The binder covered a patch on a Microbacteriaceae 8-oxo-dGTP diphosphatase where a largely nonpolar stretch of helix lay among loops and charged side chains. It was a 65-residue minibinder that met this surface with its second and third helices.

Target sequence: MLEELWEVVDADGAPLGRVTPRSAPEFGPGEYHLVVGTCVIAGDGRILVTRRAPGKSWAGRWEFPAGSALAGESGVLAARRELAEETGIDLPVAGFAPLSRVRESAKLFDLFVVEIDAVREVVPQPGEVDDWAWVDADAVFGASRSVDFALPWLPRLDAVERLVRGRIDCLRG

Starting binder sequence: MDEEVEVYRAKLRKVLSDDDLRYLLMMSDENLKILRKAIEKRFGVNTYPISIEEFKEVLEQLAKH

Here is the predicted structure of the unmutated complex.
């Protein structure tokens, strides 16, 4: 069965010279594939979250737009592509800045940030995203945690909270 | 009896889905420790200290029903 191929990388993200199919991925010890996500911050300080569609694991739970990098694809290009595919928001690569890398089981998870002038309408990708919202930082990180994130996101959010809040604080808004 | 562990388990039952439990039970001890801290912070489930082995037992118990 043909499908997307993932590049196998080491713990530092260096290619190991092997690919593995998405449908039946194979990872030995110390082997990972790159998964990326994007924290989109609007000029008023709100952050884009998307809801996982029916049929997916954690269906109905929220996340930042995210997905696996394809074989031969850099992390920042994957972040741009996944954002555009899932939400219709297509932004120049130069605007994406790295925030963190979290090492997970068989995954290196890289989170990027991009800032845009104002909140935008999302065009949700059928079968991947079934809802979206622009929420304040406290809904994501703080005491008013009203957004019910998919479980893997909890350590990812912890890793970037200070950096994201710092960027929002620099906005006048 | 471990009354505090029972309260801890009851709190987790309210916030962990079947998907969450399946994911957690597949984790290495190292990753599970990280996820446990994130869960406790996110849901305000602070309590009596238990070992990672005891935490696994709690998760297994929750996954049965």

All structures were computed, and each substitution's effect was inferred from a model's rating of the interface, not measured. Each mutant was built on and compared with the template, the best design up to that point.

## Mutant 1: position 28

S to N at position 28 was predicted to boost binding. Neither side chain made steady contact with the target from this loop, and the binder's D19 and D20 lost some interactions with target W58, so the contacts did not explain the gain. The mutant became the template.

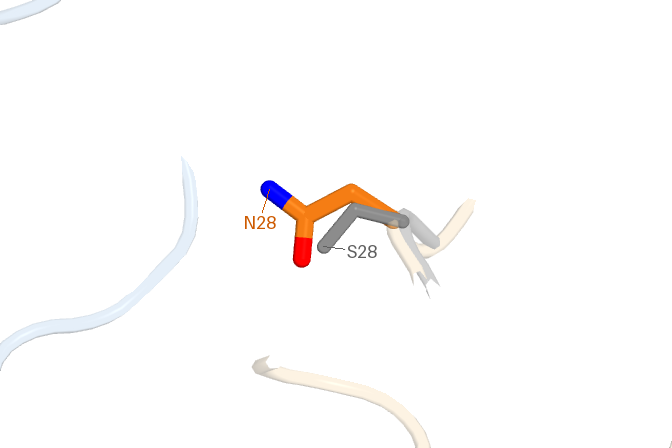
S to N at position 28, with the old side chain gray and the new one orange; target residues, blue in the close-ups, are too distant to appear here. Here and below, any dashes link polar atoms that lie close in one sampled model; the discussion ignores those that don't recur across predictions.

## Mutant 2: position 31

N to Y at position 31 improved predicted binding. In helix 3, asparagine had only grazed target R103, E104 and S105, whereas tyrosine packed against E104 and P155, its broad ring probably bridging the gap. Binder D19 also regained its hold on W58, although K41 lost its salt bridge to target E161. Y31 was carried forward.

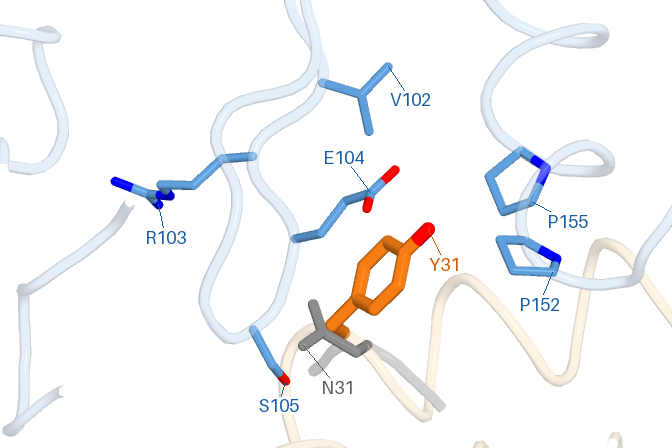
N to Y at position 31, near target E104, S105 and P155.

## Mutant 3: position 41

K to R at position 41 left predicted binding unchanged. Lysine in helix 3 had paired with target D158, and arginine reached E161 as well. The loss of a salt bridge between binder E30 and target R103 may have offset this. The template kept K41.

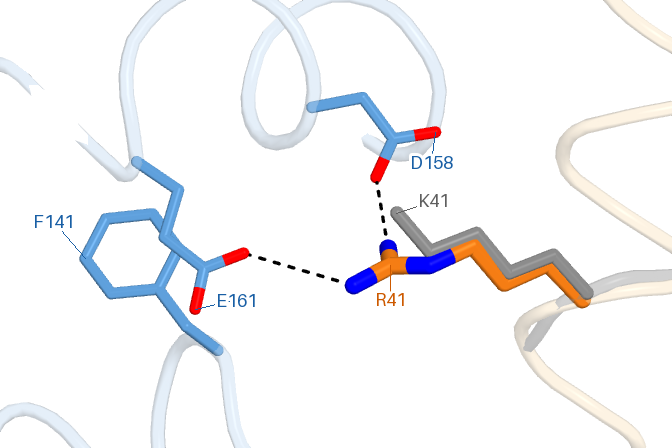
K to R at position 41, near target D158 and E161.

## Mutant 4: position 42

R to V at position 42 brought a large predicted loss. Arginine in helix 3 had hydrogen-bonded to the backbone of target V140 and V147 and rested against L154. The mutant could not be placed reliably, leaving the cause uncertain, but valine branches close to the backbone and may have suited this helical site poorly.

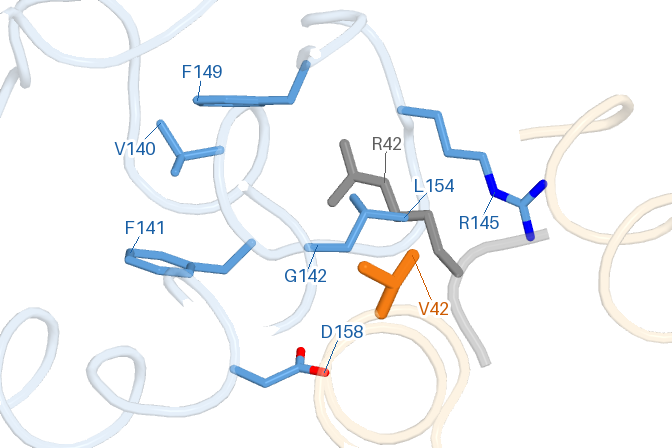
R to V at position 42, overlaid on the template's pose near target V140, R145 and L154.

## Mutant 5: position 24

With L to I at position 24, predicted binding stayed about level. Both isomers packed from helix 2 against target L151, suggesting that nonpolar character mattered more than exact shape. L24 was retained.

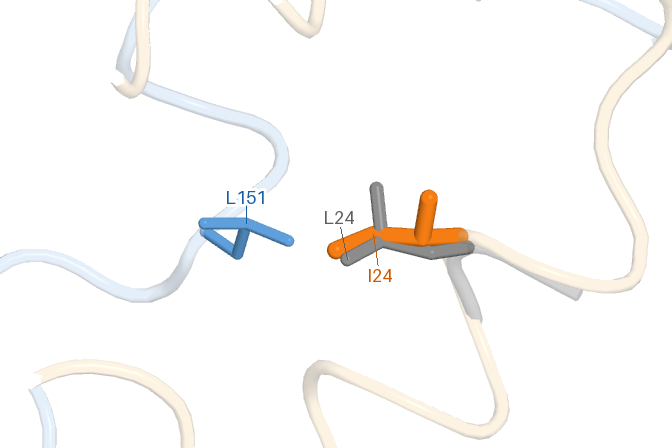
L to I at position 24, beside target L151.

## Mutant 6: position 31

Y to D at position 31 was expected to give a much weaker binder. Aspartate made no lasting contact where the ring had lain against target E104 and P155, and its charge may have been repelled by E104. Binder D19 also lost its contacts with target S57 and W58.

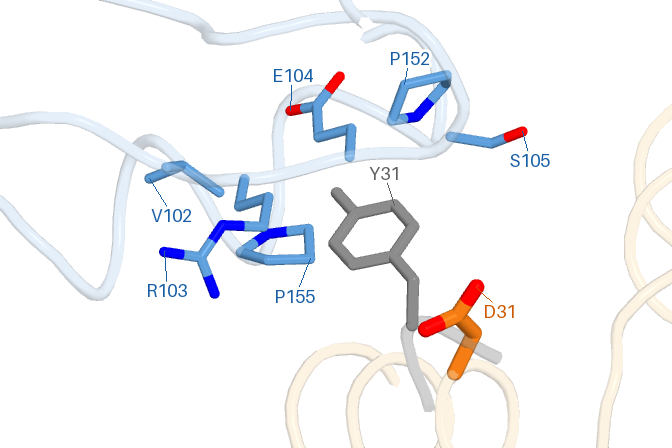
Y to D at position 31, near target E104 and P155.

## Mutant 7: positions 19 and 41

D to E at position 19, together with K to R at position 41, produced a predicted gain. E19, in helix 2, preserved the packing on target S57 and W58 and the hydrogen bond to the W58 backbone. R41 lay against target D158 and added a salt bridge to E161, while binder S17 recovered a hydrogen bond to target R61.

Because R41 alone had been neutral, the gain probably required the longer E19, but that substitution was never tested singly. Both entered the template.

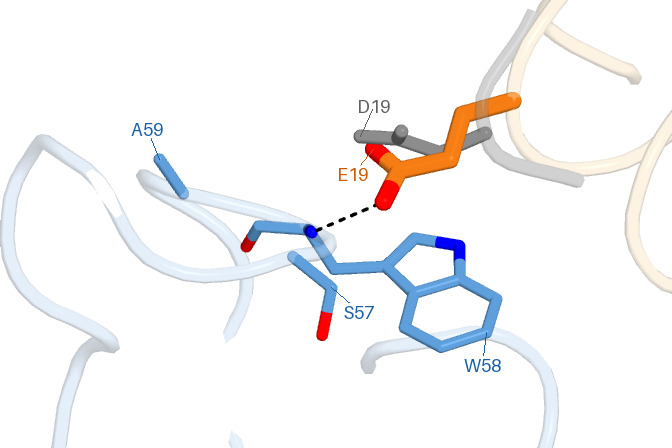
D to E at position 19, near target S57 and W58.

## Mutant 8: position 42

R to Y at position 42 made no appreciable difference to predicted binding. Tyrosine gave up arginine's hydrogen bonds to target V140 and V147, but bonded to the G142 backbone and packed among F141, R145, L154, L157 and D158. The new contacts apparently compensated for the old, and R42 stayed.

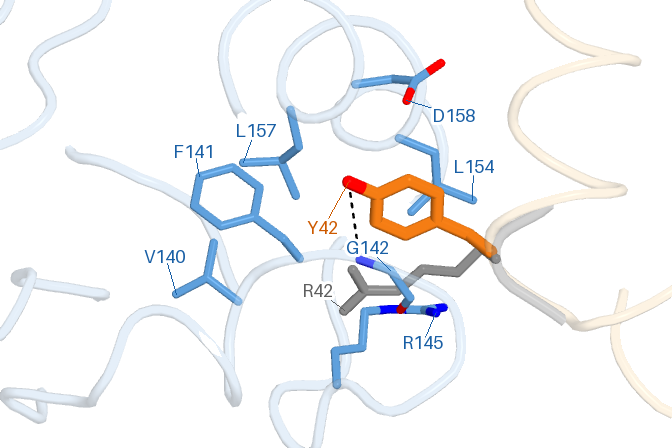
R to Y at position 42, among target F141, G142, R145 and L154.

## Mutant 9: position 31

Predicted binding was reduced by Y to T at position 31. In this template the ring packed against target E104 and S105. Threonine offered a hydrogen bond to S105 instead, which seemed a poor exchange for the aromatic surface.

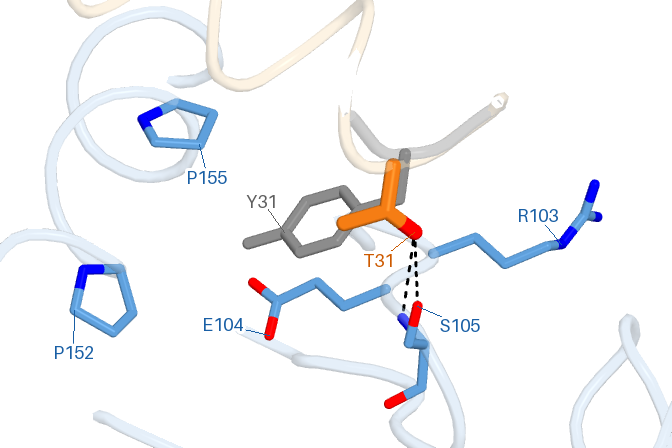
Y to T at position 31, near target E104 and S105.

## Mutant 10: position 28

N to D at position 28 was neutral for predicted binding. By now N28 packed against target S105 and hydrogen-bonded to it, whereas aspartate only brushed it. Those interactions apparently contributed little, though the template kept N28.

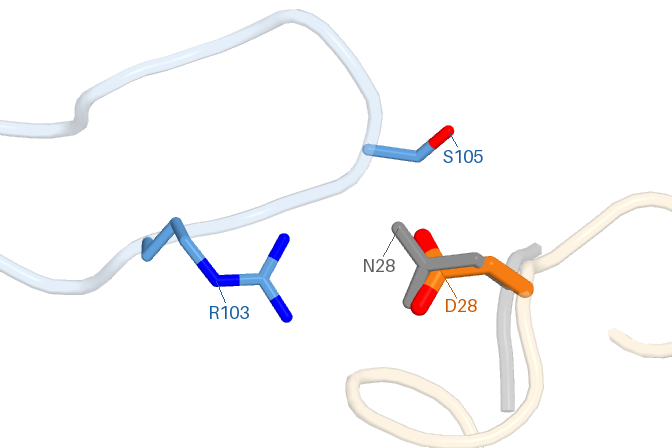
N to D at position 28, near target R103 and S105.

## Mutant 11: position 23

Y to F at position 23 left predicted binding essentially as it was. Phenylalanine maintained the packing from helix 2 onto target W58 and P152 and also touched L151. The hydroxyl therefore appeared dispensable, but the substitution was not adopted.

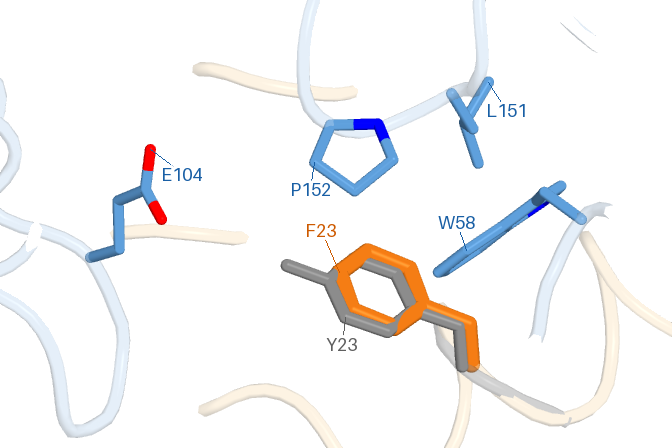
Y to F at position 23, near target W58, L151 and P152.

## Mutant 12: position 28

N to H at position 28 gave neither a predicted gain nor a loss. Histidine dropped the side-chain hydrogen bond to target S105 but kept the backbone bond and the packing, again suggesting a tolerant loop position. N28 remained.

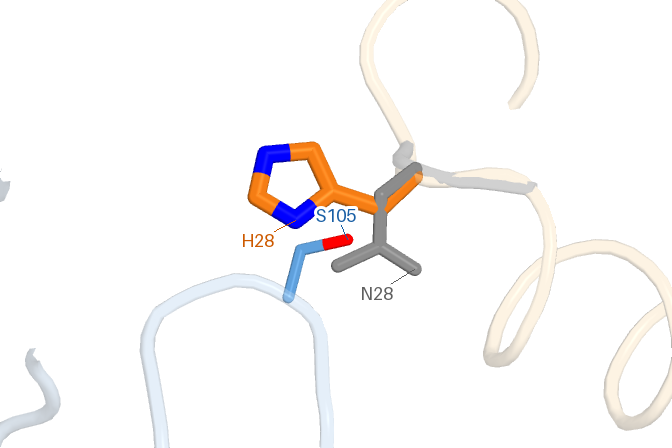
N to H at position 28, beside target S105.

## Mutant 13: position 35

L to R at position 35 was predicted to diminish binding sharply. Leucine in helix 3 had packed on target P155, and the mutant had no dependable modelled placement. A long, charged side chain was probably hard to accommodate against this nonpolar surface.

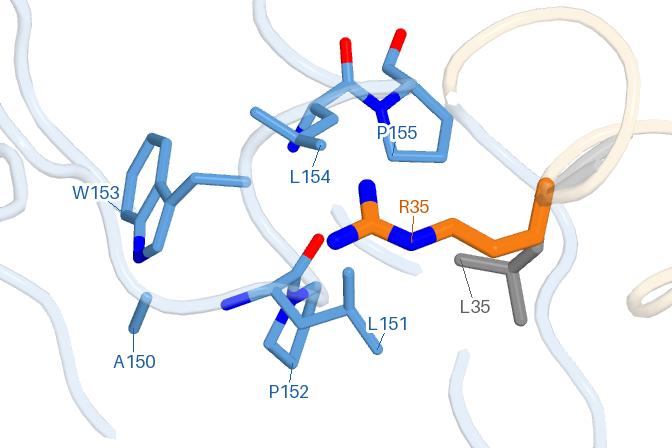
L to R at position 35, overlaid on the template's pose near target L151, P152 and P155.

## Mutant 14: position 42

After R to S at position 42, predicted binding was unchanged. Serine lost the bonds to target V140 and V147, but hydrogen-bonded to R145 and still touched L154. Since serine and tyrosine were both tolerated, valine's loss more plausibly reflected its branching or inability to hydrogen-bond than missing length or charge. The template kept R42.

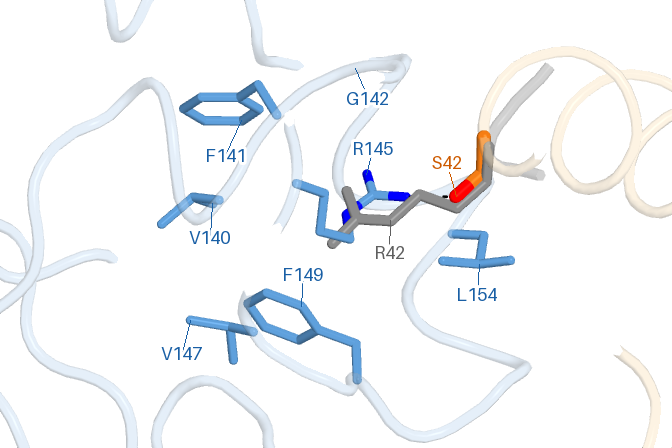
R to S at position 42, near target V140, R145, V147 and L154.

## Mutant 15: positions 38 and 39

A to V at position 38, combined with I to V at position 39, was expected to yield a weaker binder. In helix 3, the bulkier V38 still packed on target L154 and P155, while the shorter V39 scarcely reached L151. Binder R41 also lost its pairing with target E161. Crowding at one site or lost packing at the other could have been responsible.

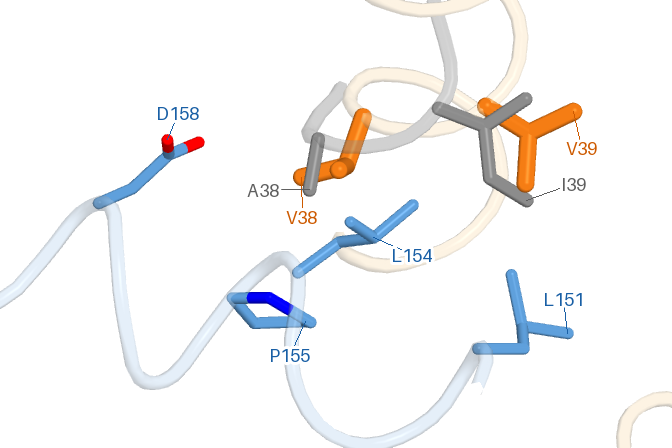
A to V at position 38 and I to V at position 39, near target L151, L154 and P155.

## Mutant 16: positions 16 and 31

L to W at position 16 and Y to R at position 31 together reduced predicted binding greatly. Tryptophan packed from its loop onto target L151, which leucine had hardly touched. Arginine only skimmed the region around target E104 and S105, and binder M27 and N28 lost contacts with S105. Removal of Y31 was a likely cause, given the earlier mutants, but W16 could have contributed.

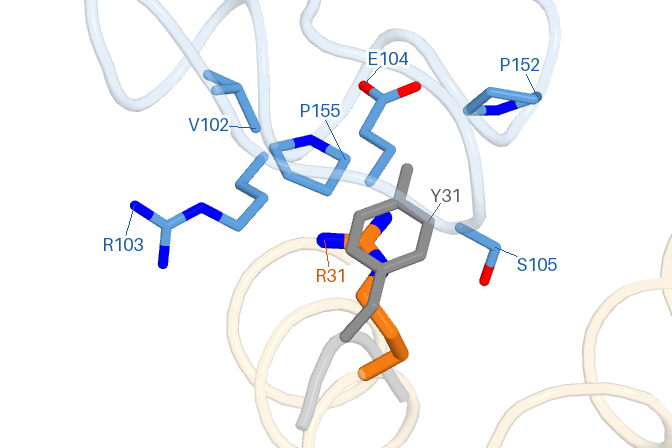
Y to R at position 31, near target E104, S105 and P155.

## Mutant 17: position 20

D to M at position 20 had little effect on predicted binding. Aspartate in helix 2 had made a salt bridge with target R61 and a hydrogen bond with W58. Methionine packed against W58 and L151, apparently an even trade of polar for nonpolar contact. D20 was kept.

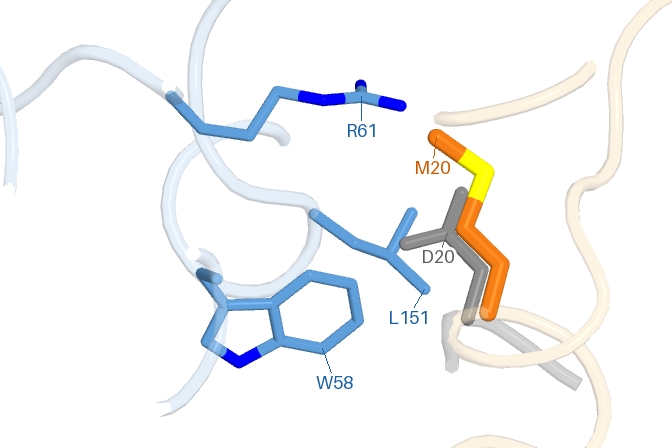
D to M at position 20, near target W58, R61 and L151.

## Mutant 18: position 41

R to Y at position 41 led to a predicted loss. Tyrosine still lay against target D158 but could not form salt bridges with it or E161, suggesting that this acidic pair preferred a positive partner.

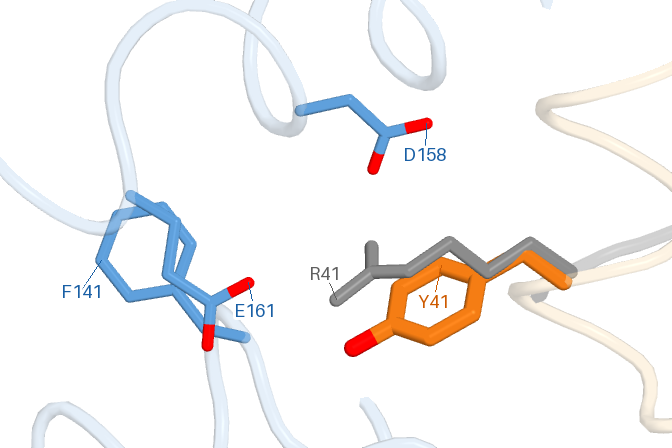
R to Y at position 41, near target D158 and E161.

## The resulting design

The best design overall was mutant 7, which carried E19, N28, Y31 and R41. Its interface was modelled with confidence, and it was expected to be a much stronger binder than the starting design.

Final binder sequence: MDEEVEVYRAKLRKVLSDEDLRYLLMMNDEYLKILRKAIERRFGVNTYPISIEEFKEVLEQLAKH

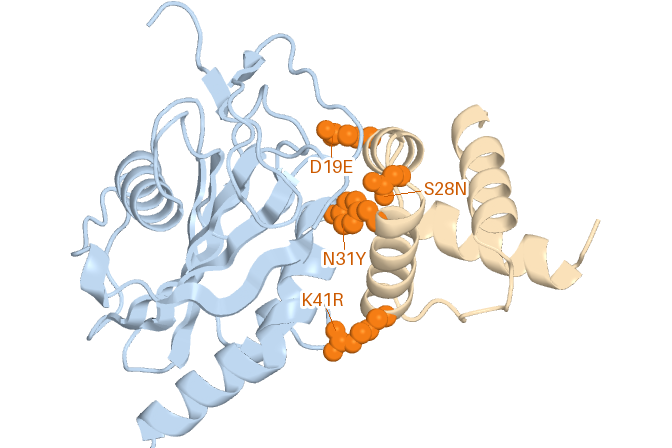
The final complex, with the target pale blue, the binder pale orange and the side chains that differ from the start as orange spheres.

The predictions favored a nonpolar center, with binder Y23, L24, I34, L35, A38 and I39 covering target L151, P152, L154 and P155. Around it, they favored an aromatic ring at position 31 against target E104 and S105, a positive side chain at 41 facing D158 and E161, and glutamate at 19, in combination with R41, beside S57 and W58. Other binder positions allowed some choice: D or M at 20, Y or F at 23, L or I at 24, N, D or H at 28, and R, Y or S at 42.

The changes to avoid, by the same predictions, were arginine at 35, valine at 42, paired valines at 38 and 39, an uncharged ring at 41, and a small polar or acidic side chain in place of Y31.